Engineer: How does the starting nanobody sit on its target, an AbrB family transcriptional regulator?

The target sequence is: MKSKGIIRRVDELGRVALPIEIRRIFNVKEKAPVKIHINENEDRIILKKNRHLLECMITGEISLQNRLYSGGIVLSTRGAEILFHALKNN

The starting nanobody is: EVQLVESGGGLVQPGGSLTLSCAASGFTSSIILSAWYRQAPGKKRELVAFILSNGVIYYMDSVKGRFTISRDNAKNSVYLQMNSLRAEDTAVYYCAAKVPGSLRNSWGQGTLVTVSS

Backbone model:
Amino acid sequence: MKSKGIIRRVDELGRVALPIEIRRIFNVKEKAPVKIHINENEDRIILKKNRHLLECMITGEISLQNRLYSGGIVLSTRGAEILFHALKNN
Amino acid sequence: EVQLVESGGGLVQPGGSLTLSCAASGFTSSIILSAWYRQAPGKKRELVAFILSNGVIYYMDSVKGRFTISRDNAKNSVYLQMNSLRAEDTAVYYCAAKVPGSLRNSWGQGTLVTVSS
Repeated sequence: MKSKGIIRRVDELGRVALPIEIRRIFNVKEKAPVKIHINENEDRIILKKNRHLLECMITGEISLQNRLYSGGIVLSTRGAEILFHALKNN
Repeated sequence: EVQLVESGGGLVQPGGSLTLSCAASGFTSSIILSAWYRQAPGKKRELVAFILSNGVIYYMDSVKGRFTISRDNAKNSVYLQMNSLRAEDTAVYYCAAKVPGSLRNSWGQGTLVTVSS
């Protein structure tokens, strides 16, 4: 779904605020690194999460398919299953 | 940030016992998971056991009844008691810890356990 975009102004120190809706969708927390790219041909400034590959806290797997949850909890599908069963049986 | 140092690895005969220790330093009060992993030559690193800050414990099936994970909060240490050791338990053992807000576990450098006659 396309969005109309959100207007923000650059302040005197060159800062621009990321809307909370965008931060929530991408799980971008305070002090999280972001990488700024420029596409001059299309007059775009592109913000990407500058993160290392995510590591599952349970299995130790490093994969692009791992998911990030609230609180910096990172799980693979298998790690989530292991954790779920460990919590369920206690 | 948390730093981890394993110790206690060595050579042991089948059926023997060995205790691994993992000493943690830094912001250790924030650790929500402590775990032991192992990696045998030519194999993927695998989870052996973990203990959560709320006391929930997990063991992989092949070590249940033989291995015990425990935590001493006063010493900021986690232990792996390994009993009834088998040749298949030969591996480098790593401890790891998870702190909320960090996207990666903290890892020790590993300690070698060799089970051989």

Analyst: Its CDR2 residues F50, V56 and Y58, with framework L47, cover the target's helical I82 and A86 and nearby N90. Binder L33 and Y37 lie against the target loop around M57, where Y37 hydrogen-bonds to the backbone. CDR3 spans target E55, M57, L68, G71 and G72, and framework W107 also bonds to E55. Numbering is sequential along each chain, with no antibody scheme. All structures and outcomes here are computed rather than measured.

Engineer: In the first step, is L103S predicted to be the better binder?

Analyst: No, it is predicted to be comparable. This CDR3 leucine rests on target L68. Serine gives that up and makes a backbone hydrogen bond with target E55, while neighbouring bonds rearrange. The changes may offset one another, and leucine stays.

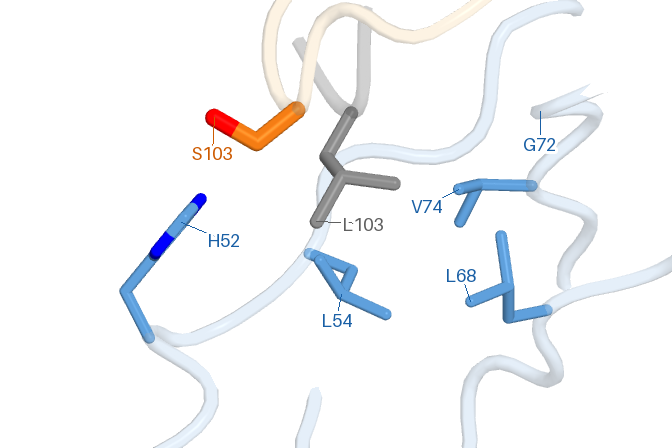
L103S near target L54, L68 and V74, with the old side chain gray, the new one orange and target residues blue. Here and below, any dashes link polar atoms that lie close in one sampled model; only those that persist from model to model count as bonds in the text.

Engineer: Does R104N retain less affinity than the best design so far?

Analyst: No, its predicted affinity is about the same. In CDR3, arginine bonds to the backbone of target L53 and lies against E55, whereas asparagine only grazes E55. Those arginine contacts appear dispensable, but the edit is not kept.

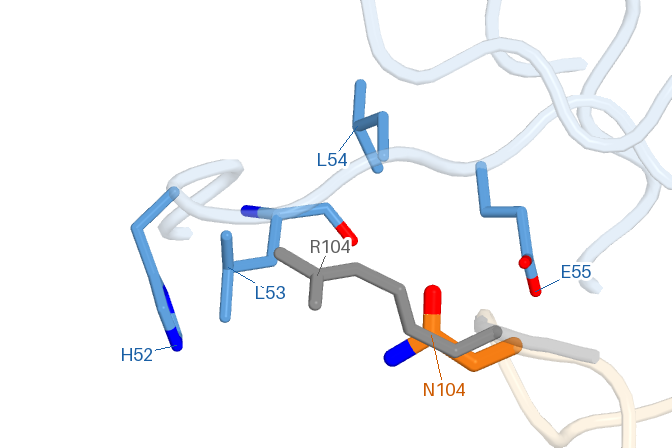
R104N beside target L53, L54 and E55.

Engineer: Is binding enhanced by N54M in CDR2?

Analyst: No, modelled binding is essentially unaltered. Methionine settles against target L87, which asparagine hardly reaches. A nonpolar chain suits a leucine, but this contact seems to add little, so asparagine remains.

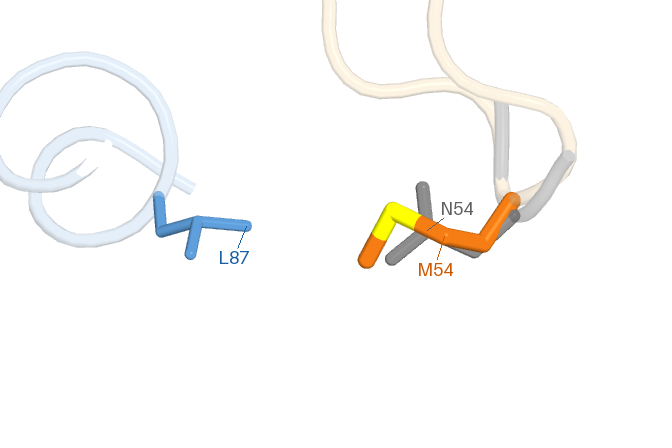
N54M beside target L87.

Engineer: Gain, loss or no change from N105Y?

Analyst: A large predicted loss, so the edit is dropped. This CDR3 asparagine sits against target E55, bonds to it through its own backbone, and also bonds to the backbone of target M57. The tyrosine variant cannot be placed reliably, so its contacts are unknown. The ring may be too bulky for the site.

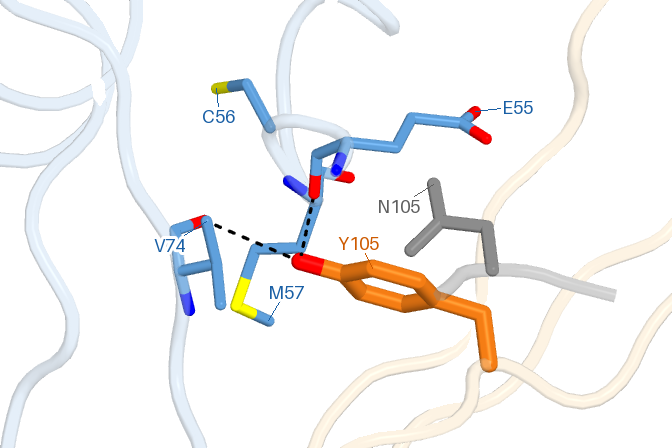
N105Y with target E55, C56, M57 and V74.

Engineer: Is L33F a poorer binder than the best design so far?

Analyst: No, it is computed to be equivalent. In CDR1, phenylalanine keeps leucine's contact with target M57 and adds I58, while binder R104 loses its contacts with target L53 and E55. More nonpolar surface brings no net benefit, and leucine stays.

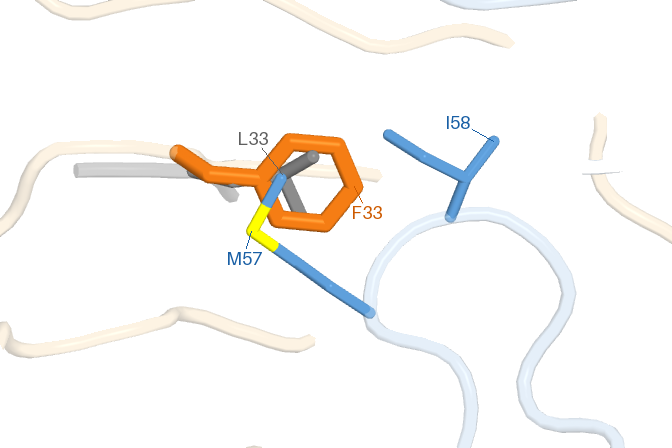
L33F next to target M57 and I58.

Engineer: Does Y58F strengthen the binder's hold?

Analyst: No, predicted binding stays roughly where it was. Either CDR2 ring lies on target I82, and phenylalanine also reaches A86, while binder R104 again loses its contacts. The hydroxyl seems unimportant against this helix. The edit is not carried forward.

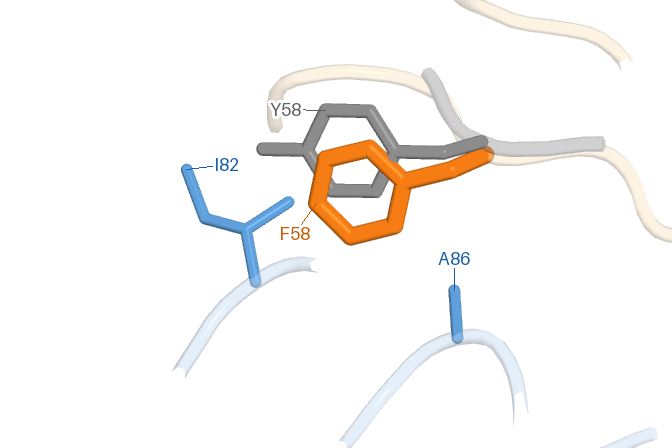
Y58F next to target I82 and A86.

Engineer: Is I32M predicted to be the better binder?

Analyst: No, the prediction is comparable. This CDR1 isoleucine only brushes target M57 and I73, and the longer methionine rests on both. The contacts don't explain why that closer fit brings no gain. The start remains the best design so far.

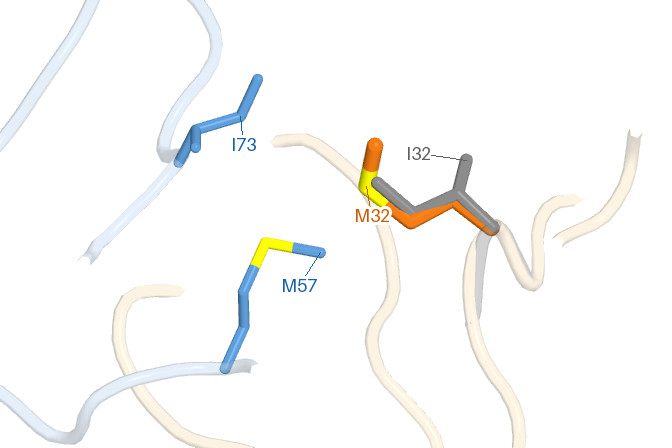
I32M with target M57 and I73.

Engineer: Does G101Y retain less affinity?

Analyst: No, it is predicted to hold more, and it becomes the best design so far. Tyrosine preserves this CDR3 glycine's backbone hydrogen bond with target G71 and adds packing against that residue. Having no side chain, the target glycine probably offers a flat surface that suits a ring.

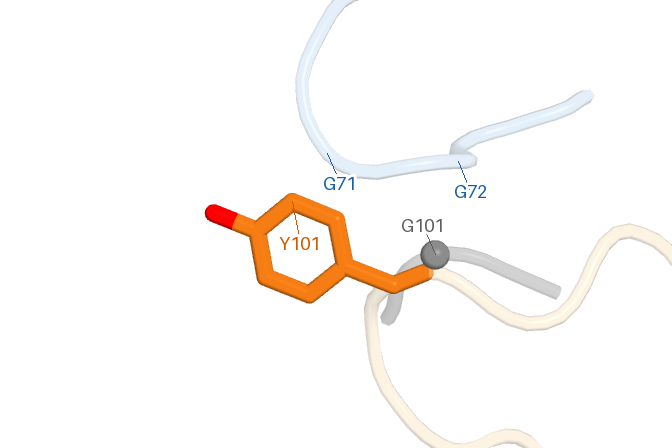
G101Y beside target G71 and G72.

Engineer: With Y101 in place, is binding enhanced by N105F?

Analyst: No, predicted binding is greatly diminished. Asparagine bonds with target E55 and the M57 backbone, while the phenylalanine variant has no dependable modelled position. Both aromatic replacements fare badly, suggesting that a ring cannot stand in for the small amide. Asparagine stays.

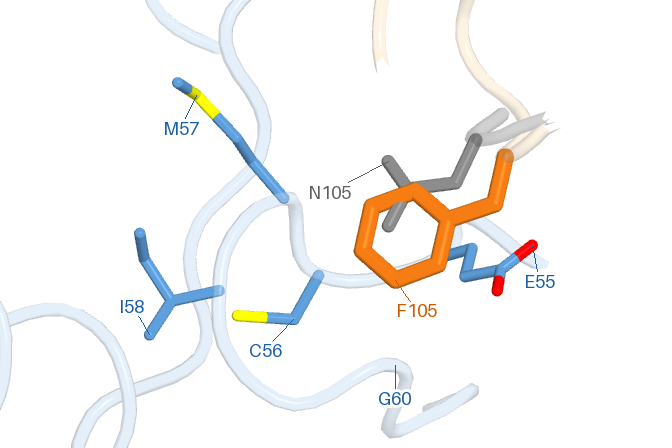
N105F among target E55, C56, M57, I58 and G60.

Engineer: Gain, loss or no change from S102N?

Analyst: No real change is predicted. Serine and asparagine alike scarcely reach target G72, so this CDR3 side chain probably contributes little to the interface. Serine is retained.

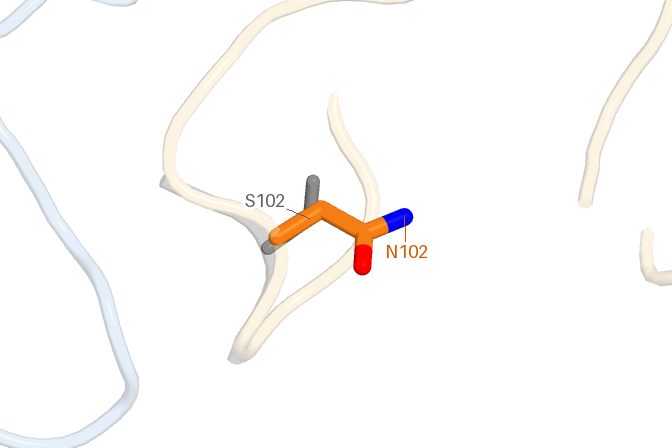
S102N, with no target residue close enough to be drawn.

Engineer: Is K98Y a poorer binder than the best design so far?

Analyst: No, it is predicted to be a better one, and the edit is kept. Like lysine, this CDR3 tyrosine lies on target M57 and bonds to the G72 backbone. The differences arise around it: binder I32 now rests on target I73, binder V56 reaches target L87, and binder Y101 moves its backbone bond from target G71 to G72. The rigid ring may seat the whole interface more snugly.

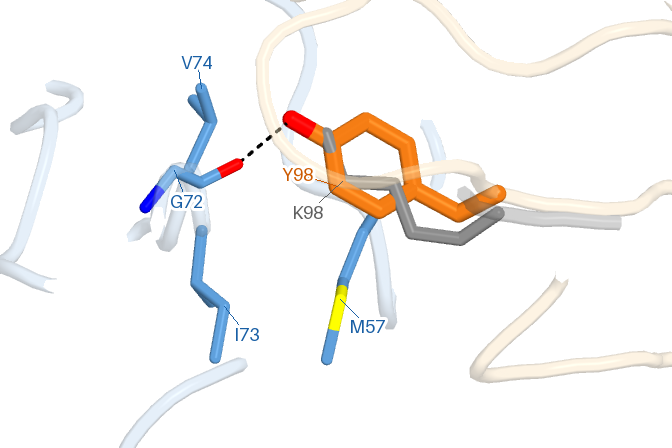
K98Y with target M57, G72, I73 and V74.

Engineer: Does V56N strengthen the hold of that design?

Analyst: No, modelled binding gets weaker, so valine stays. In CDR2 it sits against target A86, L87 and N90. Asparagine still touches the latter two and adds hydrogen bonds to N90 and the A86 backbone. Elsewhere some packing is gained, but binder N105 loses a bond to target E55. The new bonds may not repay the cost of stripping water from an amide on a largely nonpolar patch.

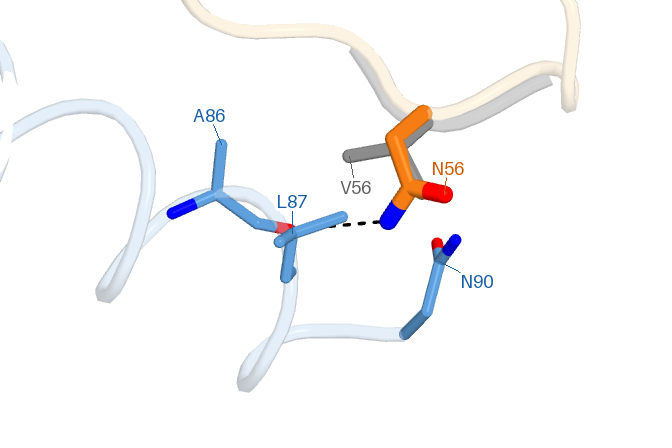
V56N against target A86, L87 and N90.

Engineer: Is Y101D predicted to be the better binder?

Analyst: No, it is predicted to be worse, and tyrosine remains. Aspartate keeps the bond between its backbone and that of target G72, but loses the packing on G71 and G72 and a further bond to G72. A short, charged side chain seems a poor cover for this stretch of backbone.

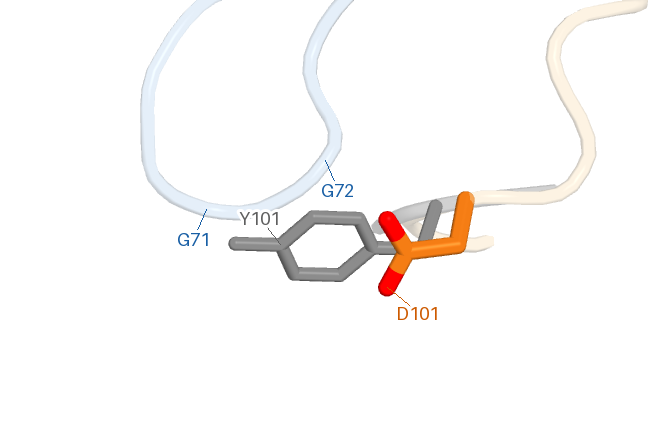
Y101D beside target G71 and G72.

Engineer: Does L33K retain less affinity than the best design so far?

Analyst: No, its computed affinity is higher, and the edit is carried forward. Lysine lies on target M57 as leucine does, and adds a hydrogen bond to its backbone. Binder Y98 also gains contact with target I73 and a bond to the V74 backbone, and binder Y58 reaches target A86. Since phenylalanine brings no gain at an earlier step, the polar tip may be what counts, though the surrounding design differs.

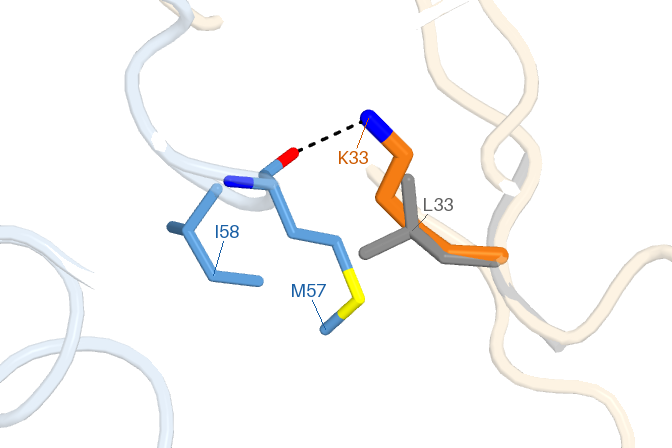
L33K next to target M57 and I58.

Engineer: Is binding enhanced by N105S?

Analyst: No, it is predicted to be sharply diminished, and asparagine stays. Serine preserves the hydrogen bonds to target E55, but loses the packing there and the bond that asparagine now makes to the target C56 backbone. With serine apparently too short and the rings too large, the site seems to need both the amide's size and its bonding.

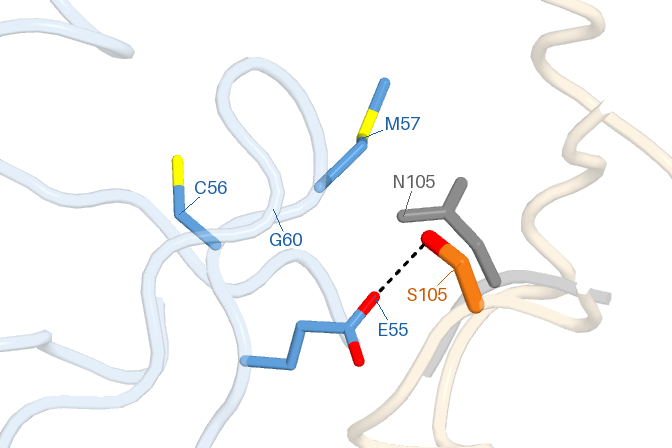
N105S with target E55, C56, M57 and G60.

Engineer: Gain, loss or no change from Y101F?

Analyst: Essentially no change in predicted binding, so tyrosine is retained. Phenylalanine covers target G71 and G72 and keeps the same backbone bond. Set beside glycine and aspartate, this suggests that the ring matters and the hydroxyl is optional.

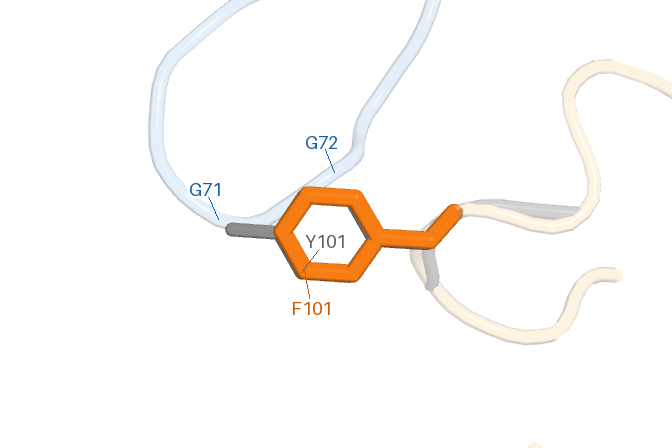
Y101F beside target G71 and G72.

Engineer: Is R104K a poorer binder?

Analyst: No, it is modelled as equivalent, and arginine stays. Both long, positive side chains lie against target E55. Neutral asparagine is also tolerated, so the charge is probably not decisive.

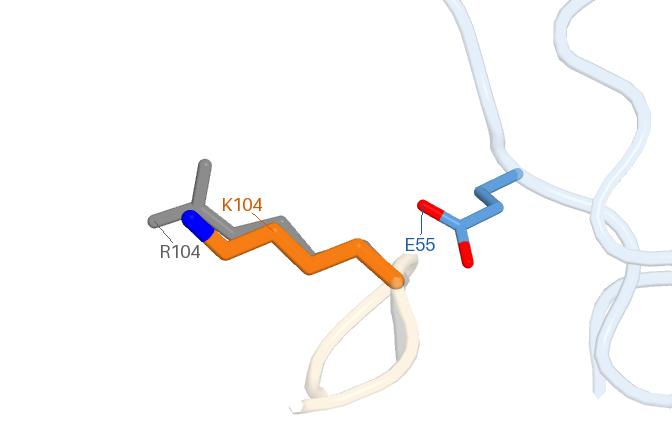
R104K next to target E55.

Engineer: Does L52W strengthen the binder's hold?

Analyst: No, binding is expected to weaken, and the edit is dropped. This CDR2 leucine only skims target L83 and L87, while tryptophan presses on M57, I73 and L83. Some neighbours gain packing too, but binder Y98 and N105 lose their bonds to the target backbone at V74 and C56, and binder Y58 leaves target A86. The bulky ring may displace more valuable contacts than it adds.

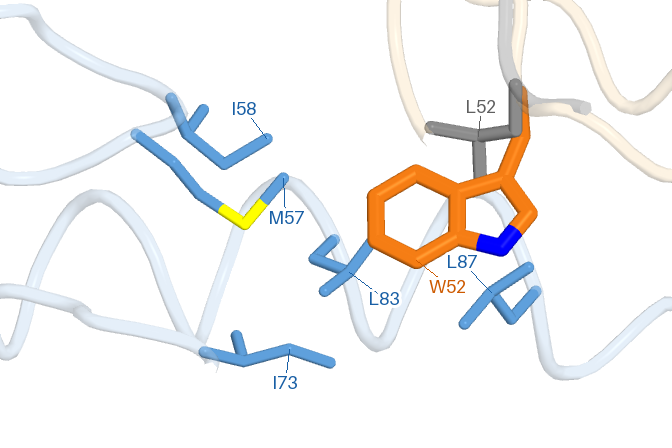
L52W among target M57, I58, I73, L83 and L87.

Engineer: Which design is best overall?

Analyst: The one carrying L33K, K98Y and G101Y. It is predicted to bind far better than the start, with a confidently modelled interface.

Its sequence is: EVQLVESGGGLVQPGGSLTLSCAASGFTSSIIKSAWYRQAPGKKRELVAFILSNGVIYYMDSVKGRFTISRDNAKNSVYLQMNSLRAEDTAVYYCAAYVPYSLRNSWGQGTLVTVSS

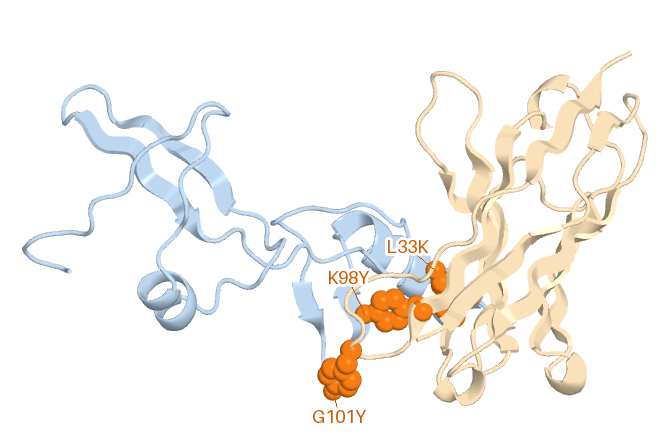
The whole final complex, with the target pale blue, the binder pale orange and the side chains that differ from the start as orange spheres.

Engineer: What does this target want from a binder?

Analyst: The predictions favor side chains that lie against its loops while hydrogen-bonding to their backbone. Binder K33 and Y37 do so around target M57 and I58, and binder Y98 along target G72 to V74. Binder position 105 is the most sensitive of those edited and favors asparagine, next to target E55 and C56. Binder W107 also holds E55, though its role, like that of Y37, is inferred from contacts alone. Position 101 favors an aromatic ring over the target's glycines. Against the target helix, the binder does better with nonpolar valine at 56, alongside the rings of F50 and Y58.

Binder positions 32, 54 and 102 to 104 tolerate the replacements tried without improving. The predictions argue against a ring or serine at 105, aspartate at 101, asparagine at 56 and tryptophan at 52, even where such an edit adds contacts of its own.